Student: What is the target, and where does the binder sit?

Tutor: It is the death on curing protein from Carnobacteriaceae, possibly just one domain. The binder, a nanobody, sits against a helix and a neighbouring loop-to-helix turn. Every structure and binding outcome here is computed, and none comes from an experiment.

Student: The target sequence is: MIHYLTEKELVAINYTLIKQISPTEDFGVKDPSALKAVVAQPRQNTFGAELYPTIYDKAAILFEMIINKHCFYNGNKRTAVMGLYVFLRKNKIQLVVSNKEIADYSVHVAVQKGKHRLTNEEIAKWIEINSQKIK

The starting nanobody, numbered sequentially along its chain, is: EVQLVESGGGLVQAGGSLRLSCAASGFTVGDWITYWYRQAPGKEREWVAAIKRTGSTFYADSVKGRFTISRDNSKNTVYLQMNSLKPEDTAVYYCNVVELIDIDHYRRYWGQGTQVTVSS

Predicted starting complex, target first:
Amino acid sequence: MIHYLTEKELVAINYTLIKQISPTEDFGVKDPSALKAVVAQPRQNTFGAELYPTIYDKAAILFEMIINKHCFYNGNKRTAVMGLYVFLRKNKIQLVVSNKEIADYSVHVAVQKGKHRLTNEEIAKWIEINSQKIK
Amino acid sequence: EVQLVESGGGLVQAGGSLRLSCAASGFTVGDWITYWYRQAPGKEREWVAAIKRTGSTFYADSVKGRFTISRDNSKNTVYLQMNSLKPEDTAVYYCNVVELIDIDHYRRYWGQGTQVTVSS
């Protein structure tokens, strides 16, 4: 059984990060429709098959969409990083990377535009290589 | 003042090698992310290789196994070693650095580019 993040969880993550790290920045949902889409996308099916079949495929699309859909006024990459960690942990997977490495990778995902954006497969593989199952 | 100066471009026959250099000033090259991009005539600028602050590297699929990005902090310079060059590698090559103010706020700086031409 796969455990997914909710809109409330993502909002709580964003709020906590902004208040703890950047208390003078505005927080909150900038685009509620984007937020709904982000939390729904990992569960999408097409013709009876999951569009994101593995846990790492699901993690990748969640991570990329939080970064690029700009659901929040501020802290979208920070929220994407924490959201990725929480999603994996809820599914008994530990992401094992330094803070500097995940920050650099988040920027790498964000700066690639158009047809040169990283594919879901590339991001999923990166997450998988840098993760360990718990138990 | 952030400045990037690319050098090492030129004309080379297919199968040959070139080493590009990106000499940086105004910042310490290991504190920022460095990319090599390229732009062929009539095409969009595309990333080729990246070296992260940690020293970890990424490559576009089209150059994996042929190109190597590296960094020499003592010279404040990033290199792109290009081996087994193909006519398809013909482009202007740009050095790009990304200053992370924090994970959510970054600036990008570009060099002027250096021409690489691979003849068949």
């Amino acid at each position: 059984m796969i455990h997914y993040l909710t809109e409330k969880e993502l909002v709580a993550i964003n709020y906590t990060l902004i208040k703890q790290i950047s208390p003078t920045e505005d927080f909150g949902v900038k685009d509620p429709s984007a937020l709904k889409a982000v939390v729904a996308q990992p569960r999408q099916n097409t013709f009876g098959a999951e569009l994101y079949p593995t846990i790492y495929d699901k993690a990748a699309i969640l991570f990329e969409m939080i970064i690029n859909k700009h659901c929040f006024y501020n802290g979208n990459k920070r929220t994407a990083v924490m959201g990725l960690y929480v999603f994996l942990r809820k599914n008994k997977i530990q992401l094992v990377v330094s803070n500097k490495e995940i920050a650099d990778y988040s920027v790498h995902v964000a700066v690639q535009k158009g047809k040169h954006r990283l594919t879901n497969e590339e991001i999923a593989k990166w997450i998988e290589i840098n993760s360990q199952k718990i138990k | 003042e952030v400045q990037l100066v690319e050098s090492g471009g030129g004309l080379v026959q297919a199968g040959g090698s070139l080493r590009l250099s990106c000499a940086a000033s105004g910042f310490t090259v290991g504190d920022w992310i460095t990319y090599w991009y390229r732009q062929a005539p009539g095409k969009e600028r595309e990333w080729v290789a990246a070296i992260k602050r940690t020293g970890s590297t990424f490559y576009a699929d089209s150059v994996k196994g042929r190109f190597t990005i590296s960094r020499d902090n003592s010279k404040n310079t990033v290199y792109l070693q290009m081996n087994s060059l193909k006519p398809e590698d013909t482009a202007v090559y740009y050095c790009n650095v990304v200053e992370l103010i924090d994970i959510d706020h970054y600036r990008r700086y570009w060099g002027q580019g250096t021409q690489v031409t691979v003849s068949s």

The binder's Tyr35, in CDR1, hydrogen-bonds to target His108 and touches Val111, as does its CDR3 Arg108. Do glutamine in place of Tyr35 and isoleucine in place of Arg108 leave affinity intact?

Tutor: No, predicted affinity drops sharply, and no reliable pose emerges. Losing the aromatic ring may matter, but the two substitutions cannot be separated.

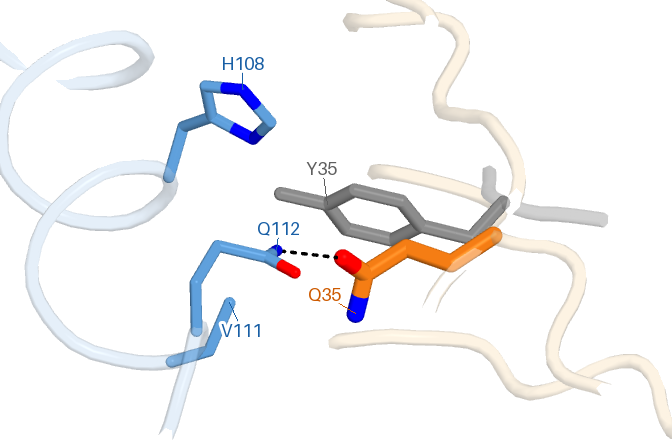
Glutamine in place of Tyr35 near target His108, Val111 and Gln112, with the old side chain gray, the new orange and target residues blue. Throughout, dashed lines are the polar contacts of just the one model drawn; only those that persist from model to model count as bonds in the text.

Student: The binder's Val98, in CDR3, only grazes target Val107. Evaluate proline in its place: better, worse or equivalent?

Tutor: A far worse binder, by prediction, with no dependable placement. Proline lacks a backbone amide hydrogen and may distort the base of the loop.

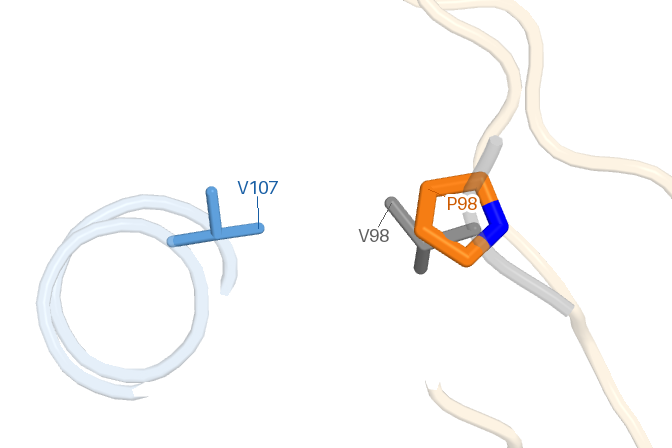
Proline in place of Val98, overlaid on the parent's pose, near target Val107.

Student: With alanine in place of that same Val98, does the binder hold on any differently?

Tutor: Yes, its modelled hold is far weaker and its position uncertain. So slight a contact hardly explains this; valine may instead support the shape of CDR3.

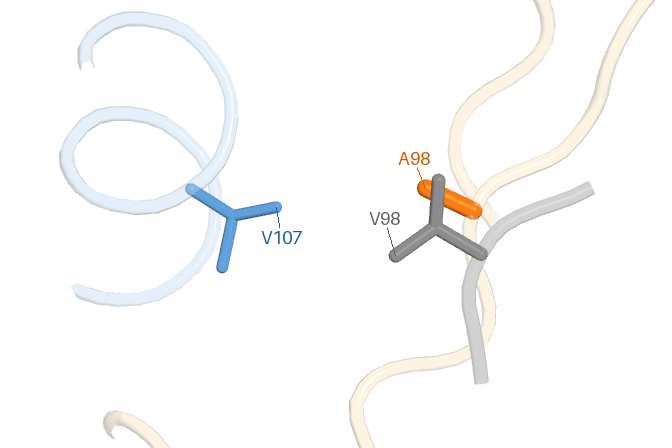
Alanine in place of Val98, near target Val107.

Student: The binder's Leu100, also in CDR3, rests against target Val107. Would tyrosine in its place improve on the parent sequence?

Tutor: No, it is a large predicted setback, without a trustworthy pose. A rigid ring may not fit where leucine nestles against the helix.

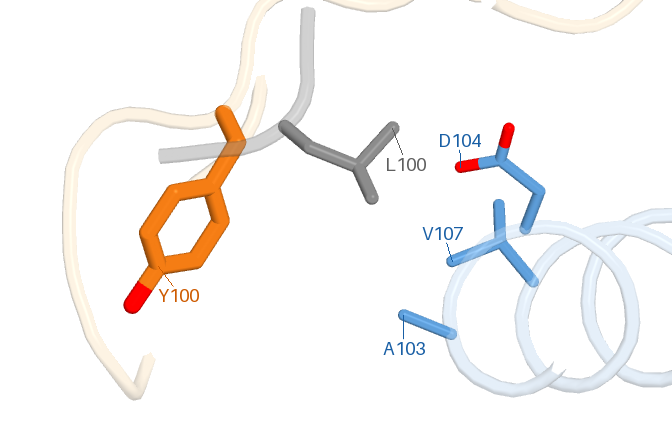
Tyrosine in place of Leu100, overlaid on the parent's pose, near target Ala103, Asp104 and Val107.

Student: Do methionine in place of the binder's Val98 and tyrosine in place of its Arg108, beside target Val107 and Val111 respectively, improve or worsen binding?

Tutor: They greatly worsen predicted binding, leaving the pose unresolved. Either could contribute, though the pattern at position 98 suggests a need for valine's branched shape.

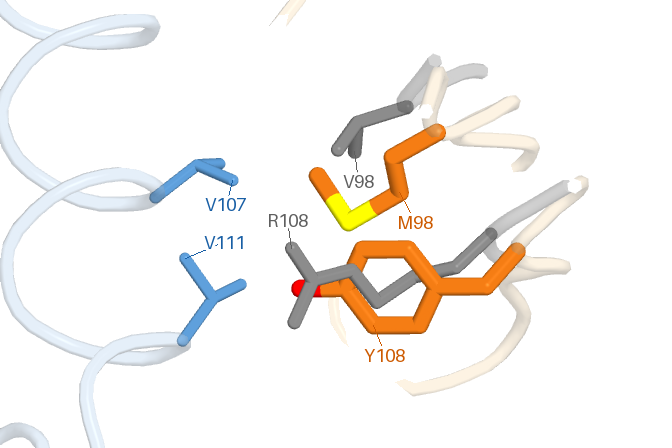
Methionine in place of Val98 and tyrosine in place of Arg108, overlaid on the parent's pose, near target Val107 and Val111.

Student: The binder's Ile33, in CDR1, lies against target Asp104 and Val107. Does asparagine in its place leave affinity intact?

Tutor: No, computed affinity falls steeply, and the binder finds no convincing position. A polar amide probably makes a poor cover for the hydrophobic Val107.

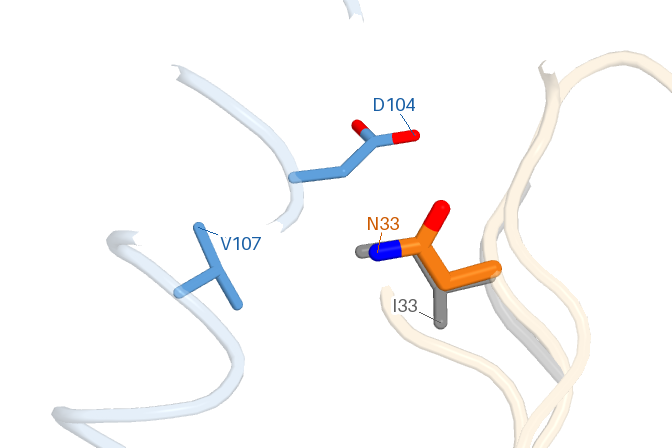
Asparagine in place of Ile33, overlaid on the parent's pose, near target Asp104 and Val107.

Student: Evaluate tyrosine in place of the binder's Arg108 alone, at the contact with target Val111.

Tutor: A worse binder in the prediction, again with an uncertain pose. The ring may fit less well than a flexible chain. The drop is smaller than with Met98 included, suggesting that methionine adds its own cost.

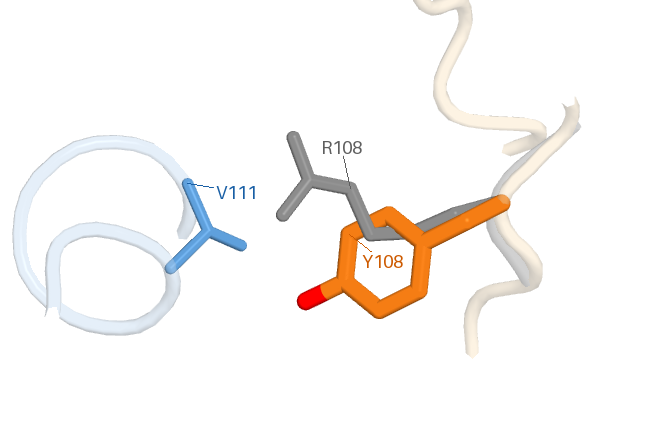
Tyrosine in place of Arg108, near target Val111.

Student: In CDR3, Ile103 touches target Lys77, Arg78, Ala103 and Ser106, with a backbone hydrogen bond to Lys77. The binder's Tyr106 touches Lys77 and Val111. With serine in place of Ile103 and leucine in place of Tyr106, does the hold change?

Tutor: Yes, the binder is predicted to lose much of its hold, with no settled pose. Both side chains shrink, plausibly removing packing surface, but neither can be singled out.

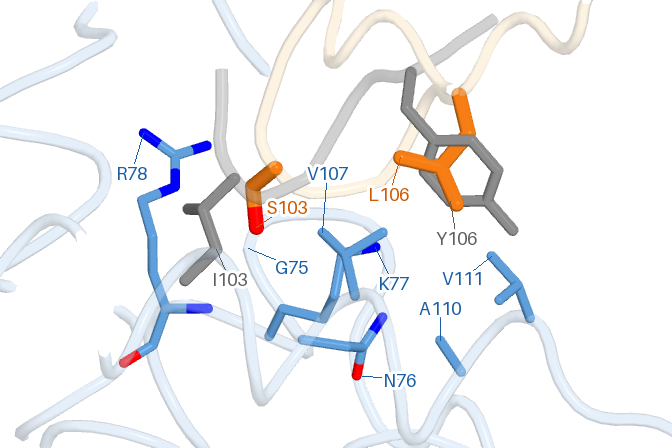
Serine in place of Ile103 and leucine in place of Tyr106, overlaid on the parent's pose, near target Lys77, Arg78 and Val111.

Student: The binder's Phe58, in CDR2, meets target Tyr105, His108 and Trp126. Would leucine in its place improve on the parent sequence?

Tutor: Yes, it is a large predicted improvement, and this design becomes the parent sequence. Leucine keeps Tyr105 and His108 but no longer reaches Trp126. A smaller hydrophobic group may sit more comfortably among these rings, though contacts alone do not explain the gain.

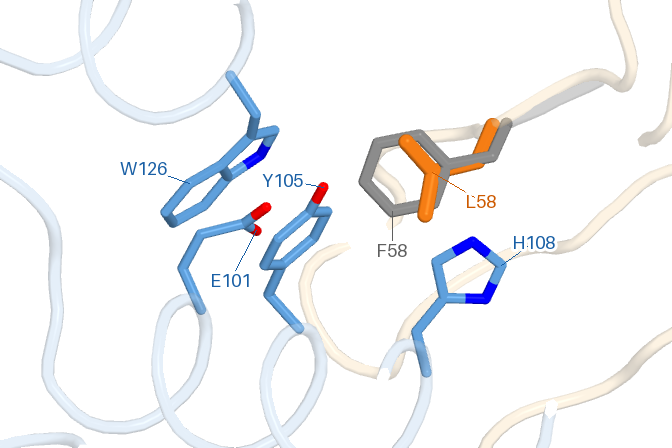
Leucine in place of Phe58, near target Tyr105, His108 and Trp126.

Student: Does threonine in place of the binder's Ile103, which nestles by target Lys77, Arg78 and Ala103, improve or worsen binding?

Tutor: It worsens modelled binding. Threonine touches and hydrogen-bonds to Arg78 but gives up the other contacts. The binder's Asp104 gains a backbone partner in target Gly75, yet loses its bond to the Arg78 backbone and its packing against Lys77. The binder's Leu100 also leaves target Val107. Isoleucine's hydrophobic bulk seems to seat the whole loop.

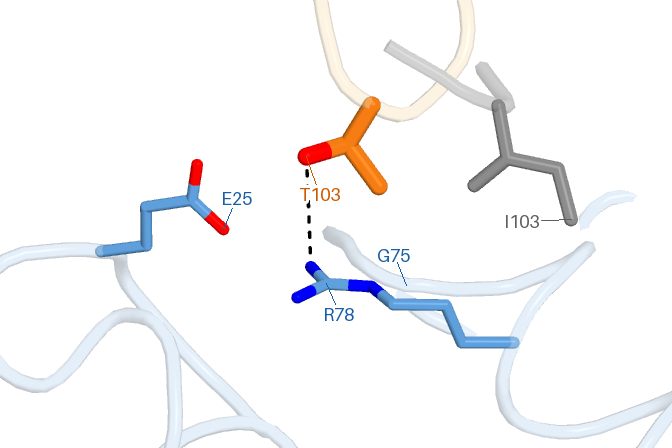
Threonine in place of Ile103, with the old binder overlaid on the new pose, near target Glu25, Gly75 and Arg78.

Student: The binder's Asp104 hydrogen-bonds to the backbone of target Asn76, Lys77 and Arg78, and forms a salt bridge with Arg78. Its Tyr106 touches Lys77 and Val111. Do glutamate in place of Asp104 and histidine in place of Tyr106 leave affinity intact?

Tutor: Predicted affinity actually increases, and both carry forward into the parent sequence. Glutamate keeps the backbone bonds without the salt bridge, and histidine touches only Val111. The binder's Ile103 loses its bond to target Lys77 and its contact with Ser106. These losses do not explain the gain, although glutamate's longer reach might ease the fit.

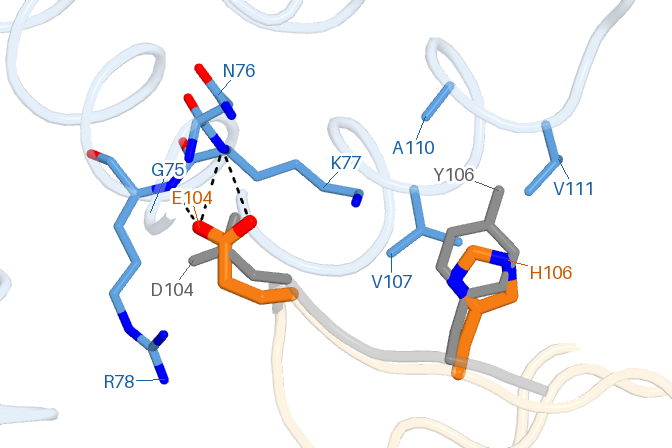
Glutamate in place of Asp104 and histidine in place of Tyr106, near target Gly75 to Arg78 and Val111.

Student: The binder's Ser56, in CDR2, hydrogen-bonds to target Glu101, while its Glu104 grips that backbone turn. Evaluate glutamate in place of Ser56 with leucine in place of Glu104.

Tutor: A far worse binder, as computed, with no credible pose. Glu56 would face a like charge, and leucine's side chain cannot accept hydrogen bonds. Either could be responsible.

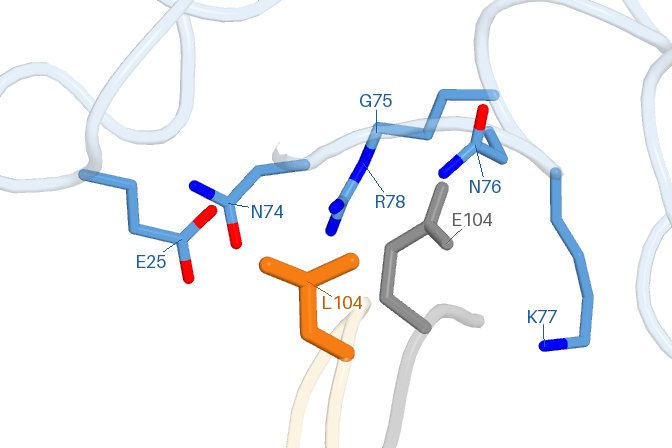
Leucine in place of Glu104, overlaid on the parent's pose, near target Gly75 to Arg78.

Student: With only tyrosine in place of the binder's Ser56, the partner of target Glu101, does the hold change?

Tutor: Yes, the predicted hold weakens. Tyrosine merely brushes Glu101 and loses the hydrogen bond, although the binder's Ile103 regains target Ser106. Serine's short reach probably puts its hydroxyl where the carboxylate can use it.

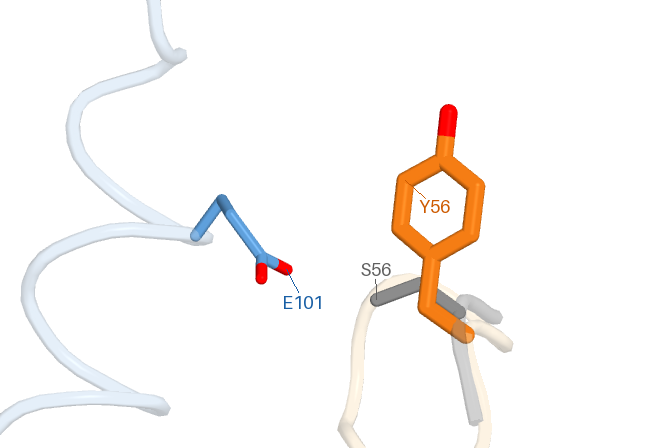
Tyrosine in place of Ser56, near target Glu101.

Student: The binder's Lys52, in CDR2, forms a salt bridge with target Glu101 and touches the target's Asp104. Would phenylalanine in its place improve on the parent sequence?

Tutor: Yes, it is a predicted improvement and becomes the parent sequence. The ring still touches both acids and also reaches target Tyr105 and His108. Broader packing apparently outweighs the lost salt bridge.

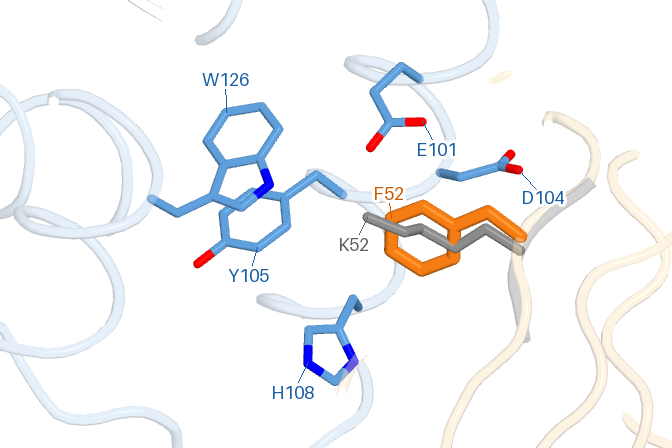
Phenylalanine in place of Lys52, near target Glu101, Asp104, Tyr105 and His108.

Student: The binder's His106 and Arg108 both touch target Val111. Do tyrosine in place of His106 and glutamine in place of Arg108 improve or worsen binding?

Tutor: Neither; the prediction looks neutral, so the parent sequence stays. Tyrosine adds target Lys77 and Val107, glutamine scarcely reaches Val111, and the binder's Tyr35 loses a hydrogen bond to target Gln112. Gains and losses may cancel.

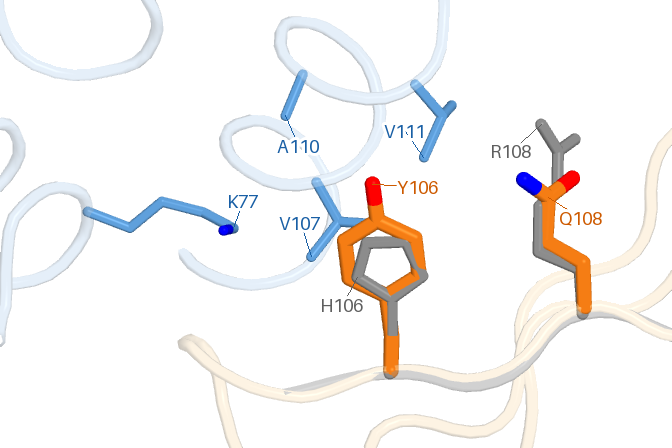
Tyrosine in place of His106 and glutamine in place of Arg108, near target Lys77, Val107 and Val111.

Student: Which design comes out best overall?

Tutor: The one with Phe52, Leu58, Glu104 and His106, predicted to bind far better than the start, with a confidently modelled interface. Its sequence is: EVQLVESGGGLVQAGGSLRLSCAASGFTVGDWITYWYRQAPGKEREWVAAIFRTGSTLYADSVKGRFTISRDNSKNTVYLQMNSLKPEDTAVYYCNVVELIDIEHHRRYWGQGTQVTVSS

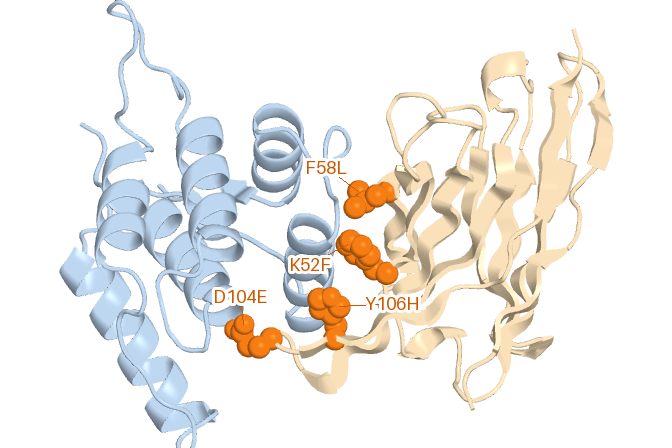
The final complex, with the target pale blue, the binder pale orange and side chains that differ from the start as orange spheres.

Student: What does this target want from a binder?

Tutor: Along the target's helix, the predictions favor hydrophobic cover: binder Ile33 and Leu100 over Val107, and Phe52 and Leu58 against Tyr105 and His108. They favor a small hydrogen-bonding side chain at binder position 56, facing target Glu101. At the target's Gly75 to Arg78 turn, they favor binder Ile103 for packing and a carboxylate at 104 for the backbone bonds. The best design also keeps Tyr35 against target His108, though that position is never varied alone.

The predictions argue against replacing the binder's Val98, putting small polar residues at 33 or 103, or putting tyrosine at 56, 100 or 108. Here, a snug fit appears to count for more than keeping every salt bridge.